A protein surface that mixes exposed hydrophobic side chains with arginines poses a double problem: a binder must cover the oily groups while leaving the charges paired or in water. The target here, an ankyrin repeat protein from Pycnococcus provasolii, presented such a surface.

Target sequence: MPSPRDAAAARRTNKPSFFEVVDAARADDLPAFRQLLHEYFPDIDDDKTLMRACVEEDRGAGCALHFACDTAARRVVGYILDHAPQSAFNQKARRGGETPLHRVARMCHVGRKCGDDDDEDVVTTKYPYLSLYQELLRRGADPDTLDDQKRRPVDVVVNKGFGWSMGDVRRRVEQLQEEGKVVKK

Starting minibinder, 67 residues: MKLNISKEELEKILKKVRKEVKKESKGEKLSDEEEELLRYTILARIVGDPEKTKKLFKLLKEYEKEQ

The two are predicted to dock like this:
């Protein structure tokens, strides 16, 4: 059994880097992310305070939430949003001012092609970033927040067709935003 | 999946990433940690594919190390 001094020294030498926390987030490895986050903030023991510290930890390119969005890391995003204050849902990266919705919007074109007969709900499930965009909207993310270039999330969408008659990625994002406004009321 | 990208193409991508990092940082000096995180984000925007971004980021770091 190590002495108290040895344990303290080991804790100091074993503190993870911000990279390790982000890598776990990008990998959607929720157990590792939680473990590393607790080690990164060892004096915080309640989840709400921890998540506030988490979303405020930003080296310029974003906090862990932004990087989890970059890879559609659904479990990590869900965990952060379950415990973070409401303001985190629209957290702006320090450089560029992108919110989580902006990060997801940039990737909404990534997915599998759909057949002409697929309905809109099936398309959303085949496109993980569209699914995540919808989830963020359901949780209260604001689709009208502007980044530092005065762009809304929908304005950064890479517009591609789905290969079916129901339109393209940008139009689907717009539909999800309108559906989110109705459901919330 | 392996990317077959020429050194000429890697150089073009690296130049674009460097330009965008300087633009986004507004000329501020970045720590190595912050710059690496920003480079990844910018590369993800250019590539638009998470798996290709991860592989290309490694290739760019290796290419830059050789220069």
């Amino acid at each position: 059994m190590p002495s108290p001094r040895d344990a303290a020294a080991a804790r100091r030498t074993n503190k993870p880097s911000f990279f390790e926390v982000v890598d776990a987030a990008r990998a959607d490895d929720l157990p590792a992310f939680r473990q590393l986050l607790h080690e990164y903030f060892p004096d915080i023991d309640d989840d709400k305070t921890l998540m506030r510290a988490c979303v405020e930890e930003d080296r310029g390119a974003g906090c862990a939430l932004h990087f989890a969005c970059d890879t559609a890391a659904r479990r990590v995003v869900g965990y952060i949003l379950d415990h973070a204050p409401q303001s985190a849902f629209n957290q702006k990266a320090r450089r560029g001012g992108e919110t989580p919705l902006h990060r997801v919007a940039r990737m909404c074109h990534v997915g599998r092609k759909c057949g002409d007969d697929d309905d809109e709900d099936v398309v959303t499930t085949k496109y993980p970033y569209l699914s995540l965009y919808q989830e963020l909207l359901r949780r209260g993310a604001d689709p009208d927040t502007l980044d530092d270039q005065k762009r809304r999330p929908v304005d950064v969408v890479v517009n591609k067709g789905f290969g079916w008659s129901m339109g393209d990625v940008r139009r689907r994002v717009e539909q999800l935003q309108e559906e989110g406004k109705v459901v919330k009321k | 999946m392996k990317l077959n990208i020429s050194k000429e193409e890697l150089e073009k991508i690296l130049k674009k990433v460097r330009k965008e990092v300087k633009k986004e940082s507004k000329g501020e000096k970045l720590s190595d940690e912050e710059e690496e995180l920003l480079r990844y984000t910018i590369l993800a925007r250019i590539v638009g594919d998470p798996e290709k971004t991860k592989k290309l980021f490694k290739l760019l770091k290796e290419y830059e190390k050789e220069q």

All structures and effects on binding described here were computed by a prediction model, not measured in a laboratory.

The binder met the target mainly through its second helix. Each mutant was built from and compared with the reference, meaning the best design so far. Swapped residues always belong to the binder, and their contact partners to the target.

## Mutant 1: E34D, E36Q, R45Q

These swaps all lay in helix 2. Glu34 had touched target Arg59 and Gly60 and paired with Arg95, Glu36 had rested on Phe19, and Arg45 had formed a salt bridge with Glu98 near Arg103 and Arg106. Predicted affinity for this mutant went down. No reliable pose emerged, so the contacts could not explain the loss.

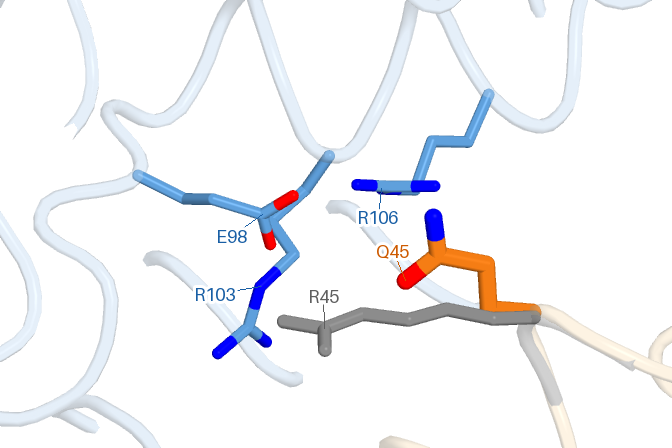
R45Q overlaid on the earlier pose, with the old side chain gray, the new one orange, and target Glu98, Arg103 and Arg106 blue. Dashes in these pictures mark polar contacts in a single prediction; the text goes by what most predictions agree on, which may be fewer bonds.

## Mutant 2: R45Q

Alone, R45Q removed the charge that paired with target Glu98. Modelled affinity held about steady. Gln45 lay against Met107, and relief from the target's nearby arginines may have offset the lost bridge. The previous decline therefore probably involved the other swaps.

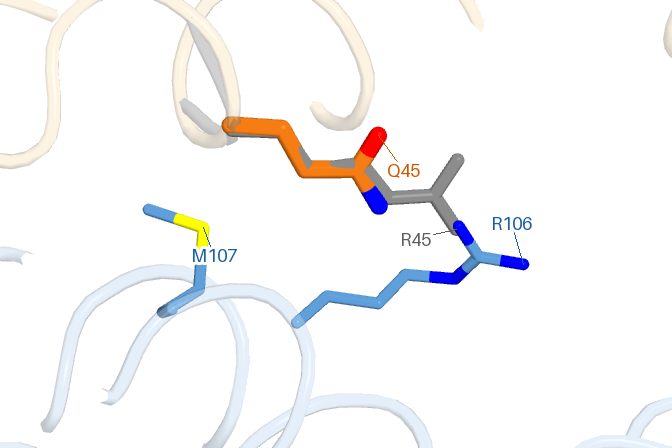
R45Q near target Arg106 and Met107, with the old binder overlaid on the new pose.

## Mutant 3: S25G, L37Y, T41F

Leu37 had nestled among target Phe18, Phe19, Val22, Arg59 and Phe67. Ser25 in helix 1 had only grazed Arg95, as Thr41 had Ala61, Phe67, Asp70 and Arg103. Together, the swaps were predicted to disfavor binding. The pose was uncertain, and crowding by the new rings was only one possible cause.

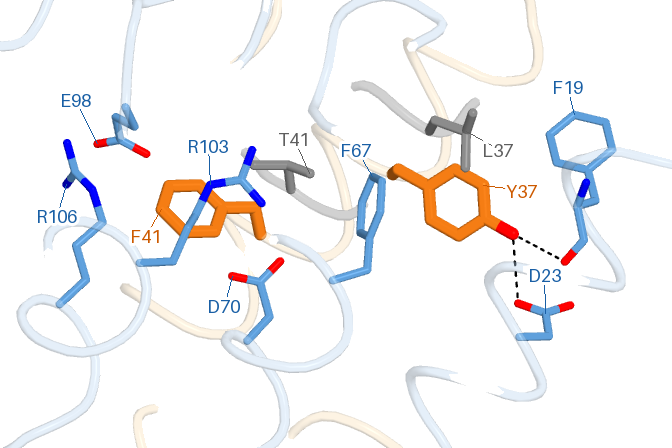
L37Y and T41F with target Phe19, Asp23, Phe67, Asp70, Glu98, Arg103 and Arg106.

## Mutant 4: L38E

Leu38 in helix 2 had contacted target Ala61. With L38E applied, predicted binding was maintained. Glu38 kept that contact and added a salt bridge to Arg95, perhaps just repaying the cost of drawing a charge partly out of water.

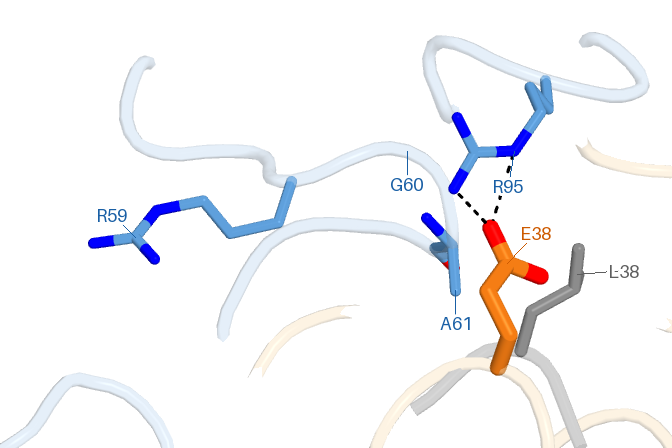
L38E with target Arg59, Gly60, Ala61 and Arg95.

## Mutant 5: E28K, L30F, R45Y

In the loop before helix 2, Glu28 had paired with target Arg95 and Leu30 had brushed it. Farther along, Arg45 had paired with Glu98. Computed affinity fell, and the mutant could not be placed with confidence. Lys28 may have repelled Arg95, though that swap was not isolated.

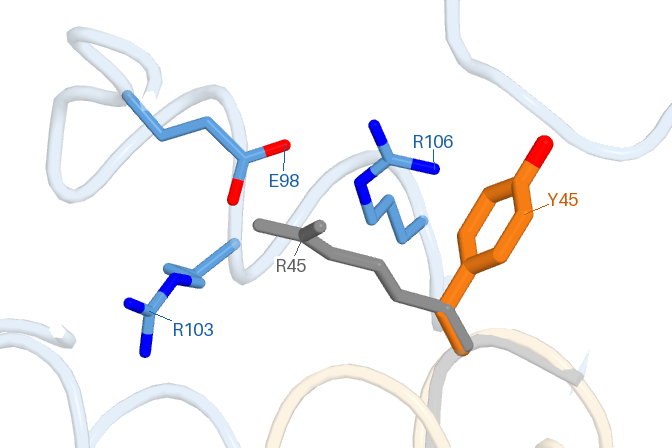
R45Y overlaid on the earlier pose, beside target Glu98, Arg103 and Arg106.

## Mutant 6: E33Q, Y40S, R45G

Along helix 2, Glu33 had touched target Phe19 and paired with Arg59, Tyr40 had leaned on Arg26, and Arg45 had bridged to Glu98. Predicted affinity declined sharply, leaving no dependable pose. Lost side-chain contacts and a helix loosened by glycine could both have contributed.

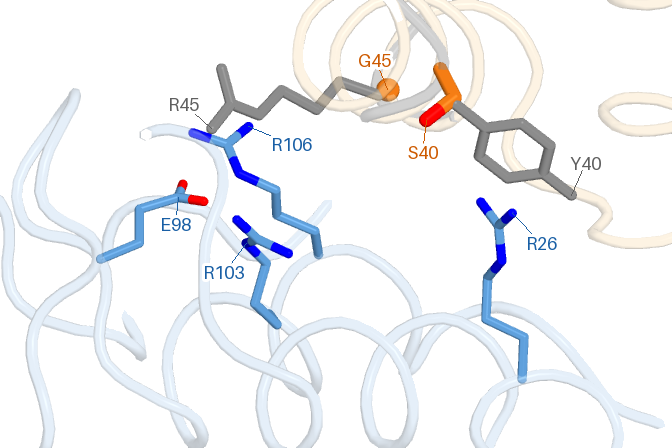
R45G and Y40S overlaid on the earlier pose, with target Arg26, Glu98, Arg103 and Arg106.

## Mutant 7: E24R, E28R, E34T

All three glutamates had faced target Arg95, with Glu24 just reaching it and Glu28 and Glu34 forming salt bridges. The swaps strongly disfavored binding in the model. No trustworthy geometry resulted, but turning an acidic patch positive beside an arginine plausibly exchanged attraction for repulsion.

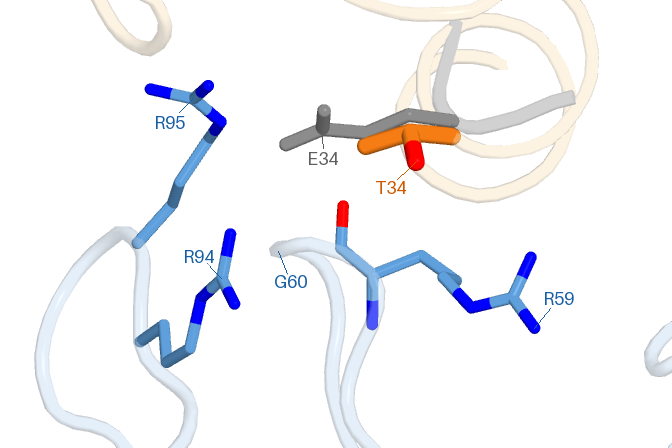
E34T overlaid on the earlier pose, with target Arg59, Gly60, Arg94 and Arg95.

## Mutant 8: L37Q

This swap put a polar amide where leucine had met the target's hydrophobic cluster of Phe18, Phe19, Val22 and Phe67. With L37Q applied, expected binding was reduced. Although the new pose was unreliable, the result suggested that the cluster offered an amide little in return for its lost hydrogen bonds to water.

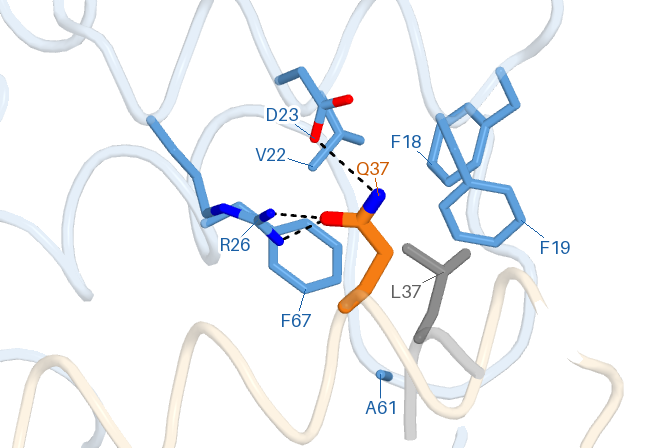
L37Q with target Phe18, Phe19, Val22, Asp23, Arg26, Ala61 and Phe67.

## Mutant 9: E24I, L30E, R45K

Glu24 and Leu30 had lightly contacted target Arg95, while Arg45 had paired with Glu98. Predicted affinity stayed about the same, so the starting design remained the reference. Ile24 settled against Arg95 and Glu30 formed a salt bridge with it, but Lys45 lost the Glu98 pairing while staying near Arg106. Gains and losses may have cancelled.

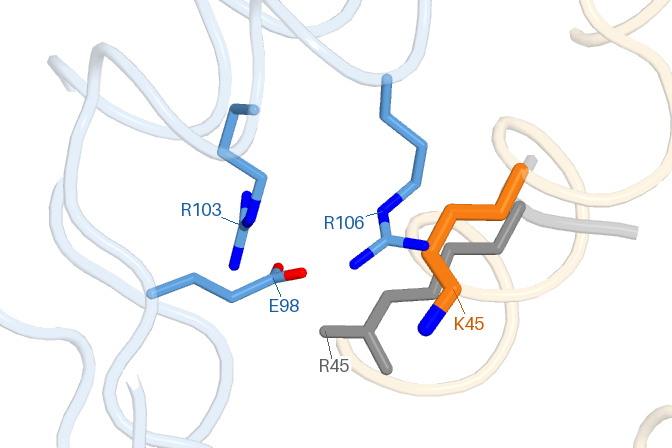
R45K with target Glu98, Arg103 and Arg106.

## Mutant 10: A44L

The methyl group of Ala44, in helix 2, had scarcely reached target Met107. For the A44L mutant, computed affinity improved greatly. Leu44 pressed against both Met107 and Asp70, probably filling space that alanine had left empty. Leucine can bury more nonpolar surface while still suiting a helix. This mutant became the reference.

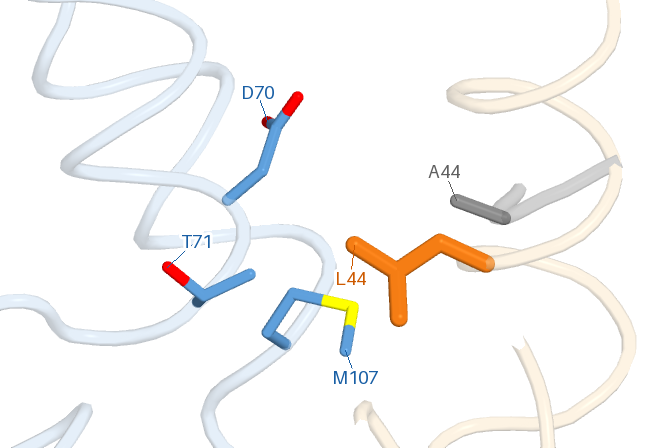
A44L with target Asp70, Thr71 and Met107.

## Mutant 11: S25T, E33D, Y40W

In the new reference, Ser25 made a backbone hydrogen bond to target Arg95, Glu33 touched Phe18 and Phe19 and paired with Arg59, and Tyr40 rested on Arg26. Together, these swaps favored predicted binding, and all were carried forward.

Trp40 kept Arg26, reached Phe67 and Thr71, and hydrogen-bonded to Asp70. Thr25 lay against Arg95, Asp33 had no steady partner, and binder Glu34 gained a bridge to Arg94. The broad indole ring with its NH donor was a plausible contributor, though Y40W was not tried alone.

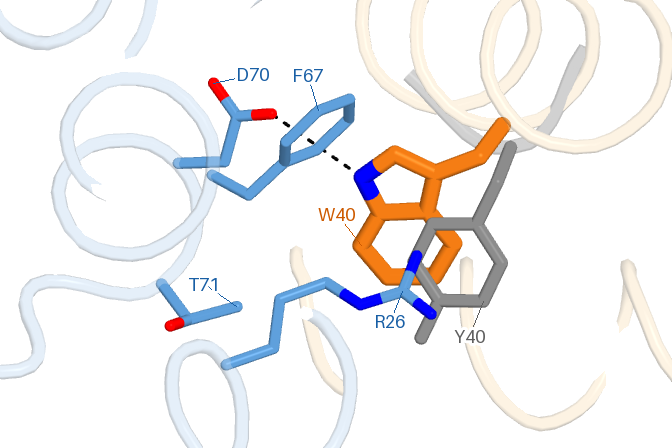
Y40W with target Arg26, Phe67, Asp70 and Thr71.

## Mutant 12: I5L, E36K, L38E

Ile5, in a loop, had made no lasting target contact, whereas Glu36 had touched Phe19 and Leu38 had touched Ala61. With these swaps applied, modelled binding was enhanced, and the mutant became the reference.

Leu5 still lacked a partner, Lys36 kept Phe19, and Glu38 again added a bridge to Arg95. Binder Trp40 and Phe57 gained packing against Asp70 and Phe19, respectively, while binder Glu34 lost Arg94 and Pro50 lost Thr71. Since L38E alone had been neutral earlier, the gain may have depended on its companions or on the changed background.

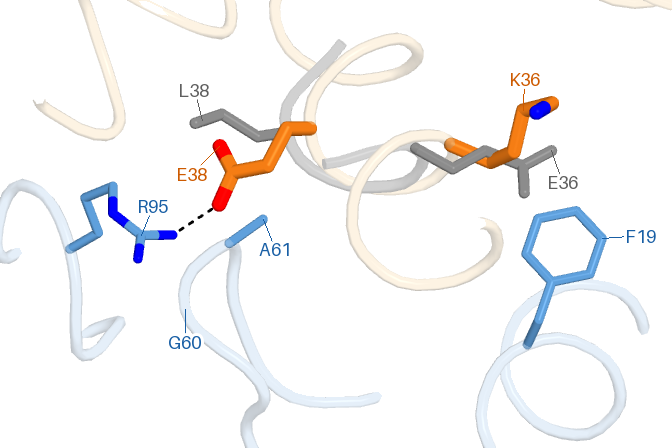
L38E and E36K with target Phe19, Gly60, Ala61 and Arg95.

## Mutant 13: D32E

This swap lengthened an acidic side chain in helix 2 that had no persistent target contact. Predicted affinity was essentially unchanged. Glu32 found no partner either, which probably explained the indifference, and the swap was not kept.

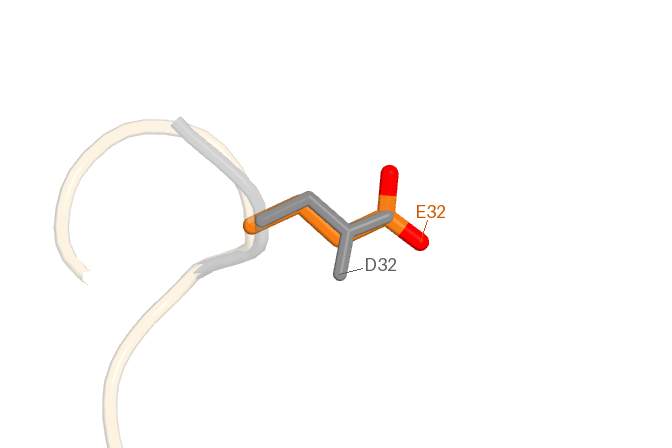
D32E, with no target residue close enough to be drawn.

## Mutant 14: W40L

Trp40 had spanned target Arg26, Phe67, Asp70 and Thr71. For the W40L mutant, computed affinity declined. Leu40 touched only Phe19 and Arg26 and could not hydrogen-bond to Asp70. Binder Asp33 gained a hydrogen bond to the Phe18 backbone, but binder Glu38 and Pro50 lost packing. Hydrophobicity alone apparently could not replace the indole's reach and polar NH.

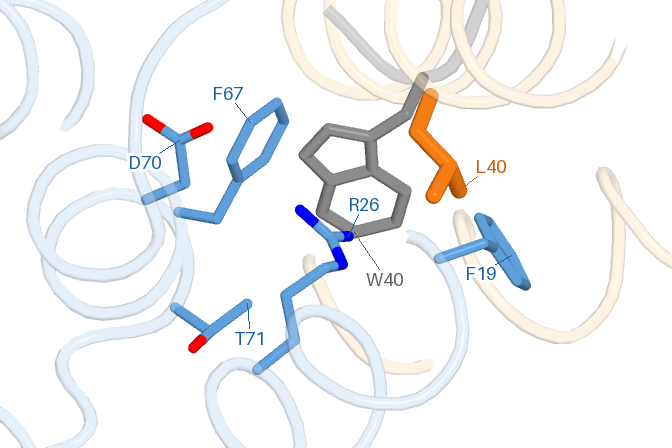
W40L with target Phe19, Arg26, Phe67, Asp70 and Thr71.

## Mutant 15: L37F

Leu37 had sat against target Phe18, Phe19, Val22 and Phe67. Placing phenylalanine there was predicted to disfavor binding. Phe37 kept all those partners and added Arg59, so the contacts alone did not explain the decline. A flat, rigid ring may have fitted less comfortably than a branched chain.

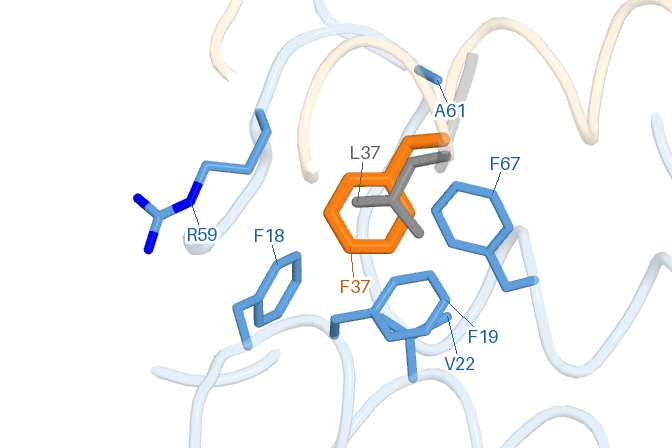
L37F with target Phe18, Phe19, Val22, Arg59, Ala61 and Phe67.

## Mutant 16: L37F, K54E, F57M

The same swap at the hydrophobic cluster was joined by two in helix 3, where Lys54 had skimmed target Arg26 and Thr71 and Phe57 had contacted Phe19. With all three applied, expected binding was reduced. Phe37 traded Phe18 for Arg26, Glu54 still grazed Arg26, and Met57 lost Phe19. Binder Lys36 and Glu38 also lost packing, and Trp40 its hydrogen bond, suggesting a wider disturbance that no single swap could be blamed for.

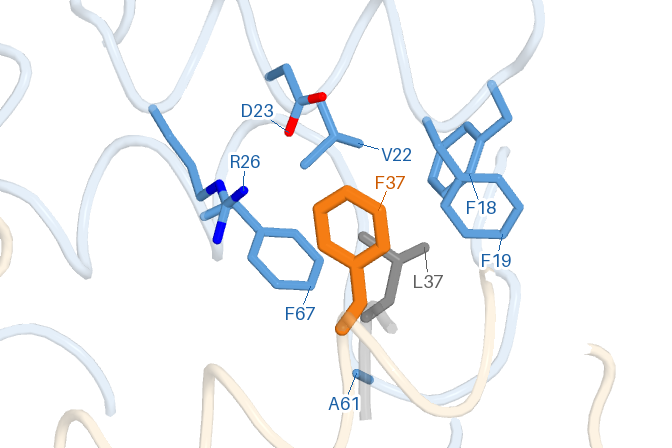
L37F with target Phe18, Phe19, Val22, Asp23, Arg26, Ala61 and Phe67.

## Mutant 17: L44F

Leu44 had lain against target Asp70 and Met107. Predicted affinity for the L44F mutant dropped steeply. Phe44 kept both partners, but the hydrogen bonds from binder Trp40 to Asp70 and from the binder's Gly48 backbone to His109 disappeared, as did the contact of Pro50 with target Val110. The ring probably overfilled the space and displaced its neighbors.

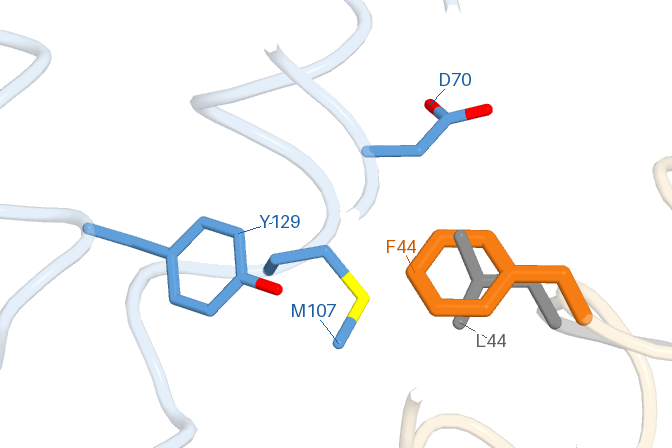
L44F with target Asp70, Met107 and Tyr129.

## What the predictions favored

The best design was mutant 12, whose predicted binding far surpassed that of the start and whose interface was confidently modelled. It carried I5L, S25T, E33D, E36K, L38E, Y40W and A44L.

Final sequence: MKLNLSKEELEKILKKVRKEVKKETKGEKLSDDEEKLERWTILLRIVGDPEKTKKLFKLLKEYEKEQ

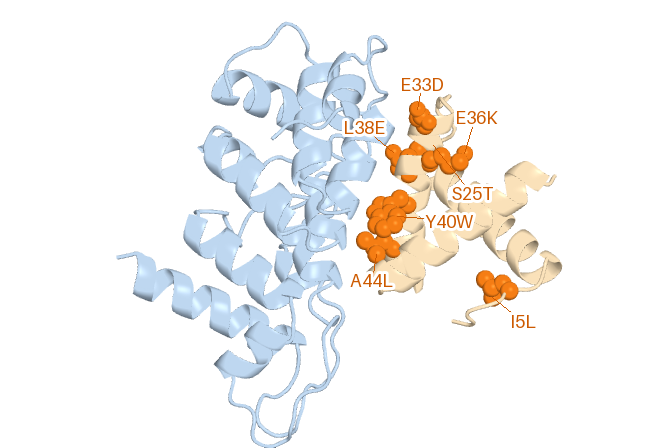
The final complex, with the target pale blue, the binder pale orange, and side chains that differ from the start as orange spheres.

The predictions favored an interface built on binder positions 37, 40 and 44, along one face of helix 2. Leucine suited position 37, against the target's phenylalanine cluster, better than glutamine or phenylalanine. Tryptophan suited position 40, combining broad packing with a hydrogen bond to target Asp70. At position 44, beside target Met107, leucine gave the clearest gain, with alanine apparently too small and phenylalanine too large.

Around this core, the favored design placed binder Glu28 and Glu38 against target Arg95, and Glu34 against target Arg59. Binder Gly48 and Pro50 held the far edge at target His109, Val110 and Tyr129, while binder Phe57 helped cover target Phe19. Position 45 tolerated glutamine, and an added salt bridge did not by itself ensure a gain. The predictions argued against combinations that stripped acidic partners from the target's arginines, against shrinking position 40, and against aromatic rings at positions 37 and 44.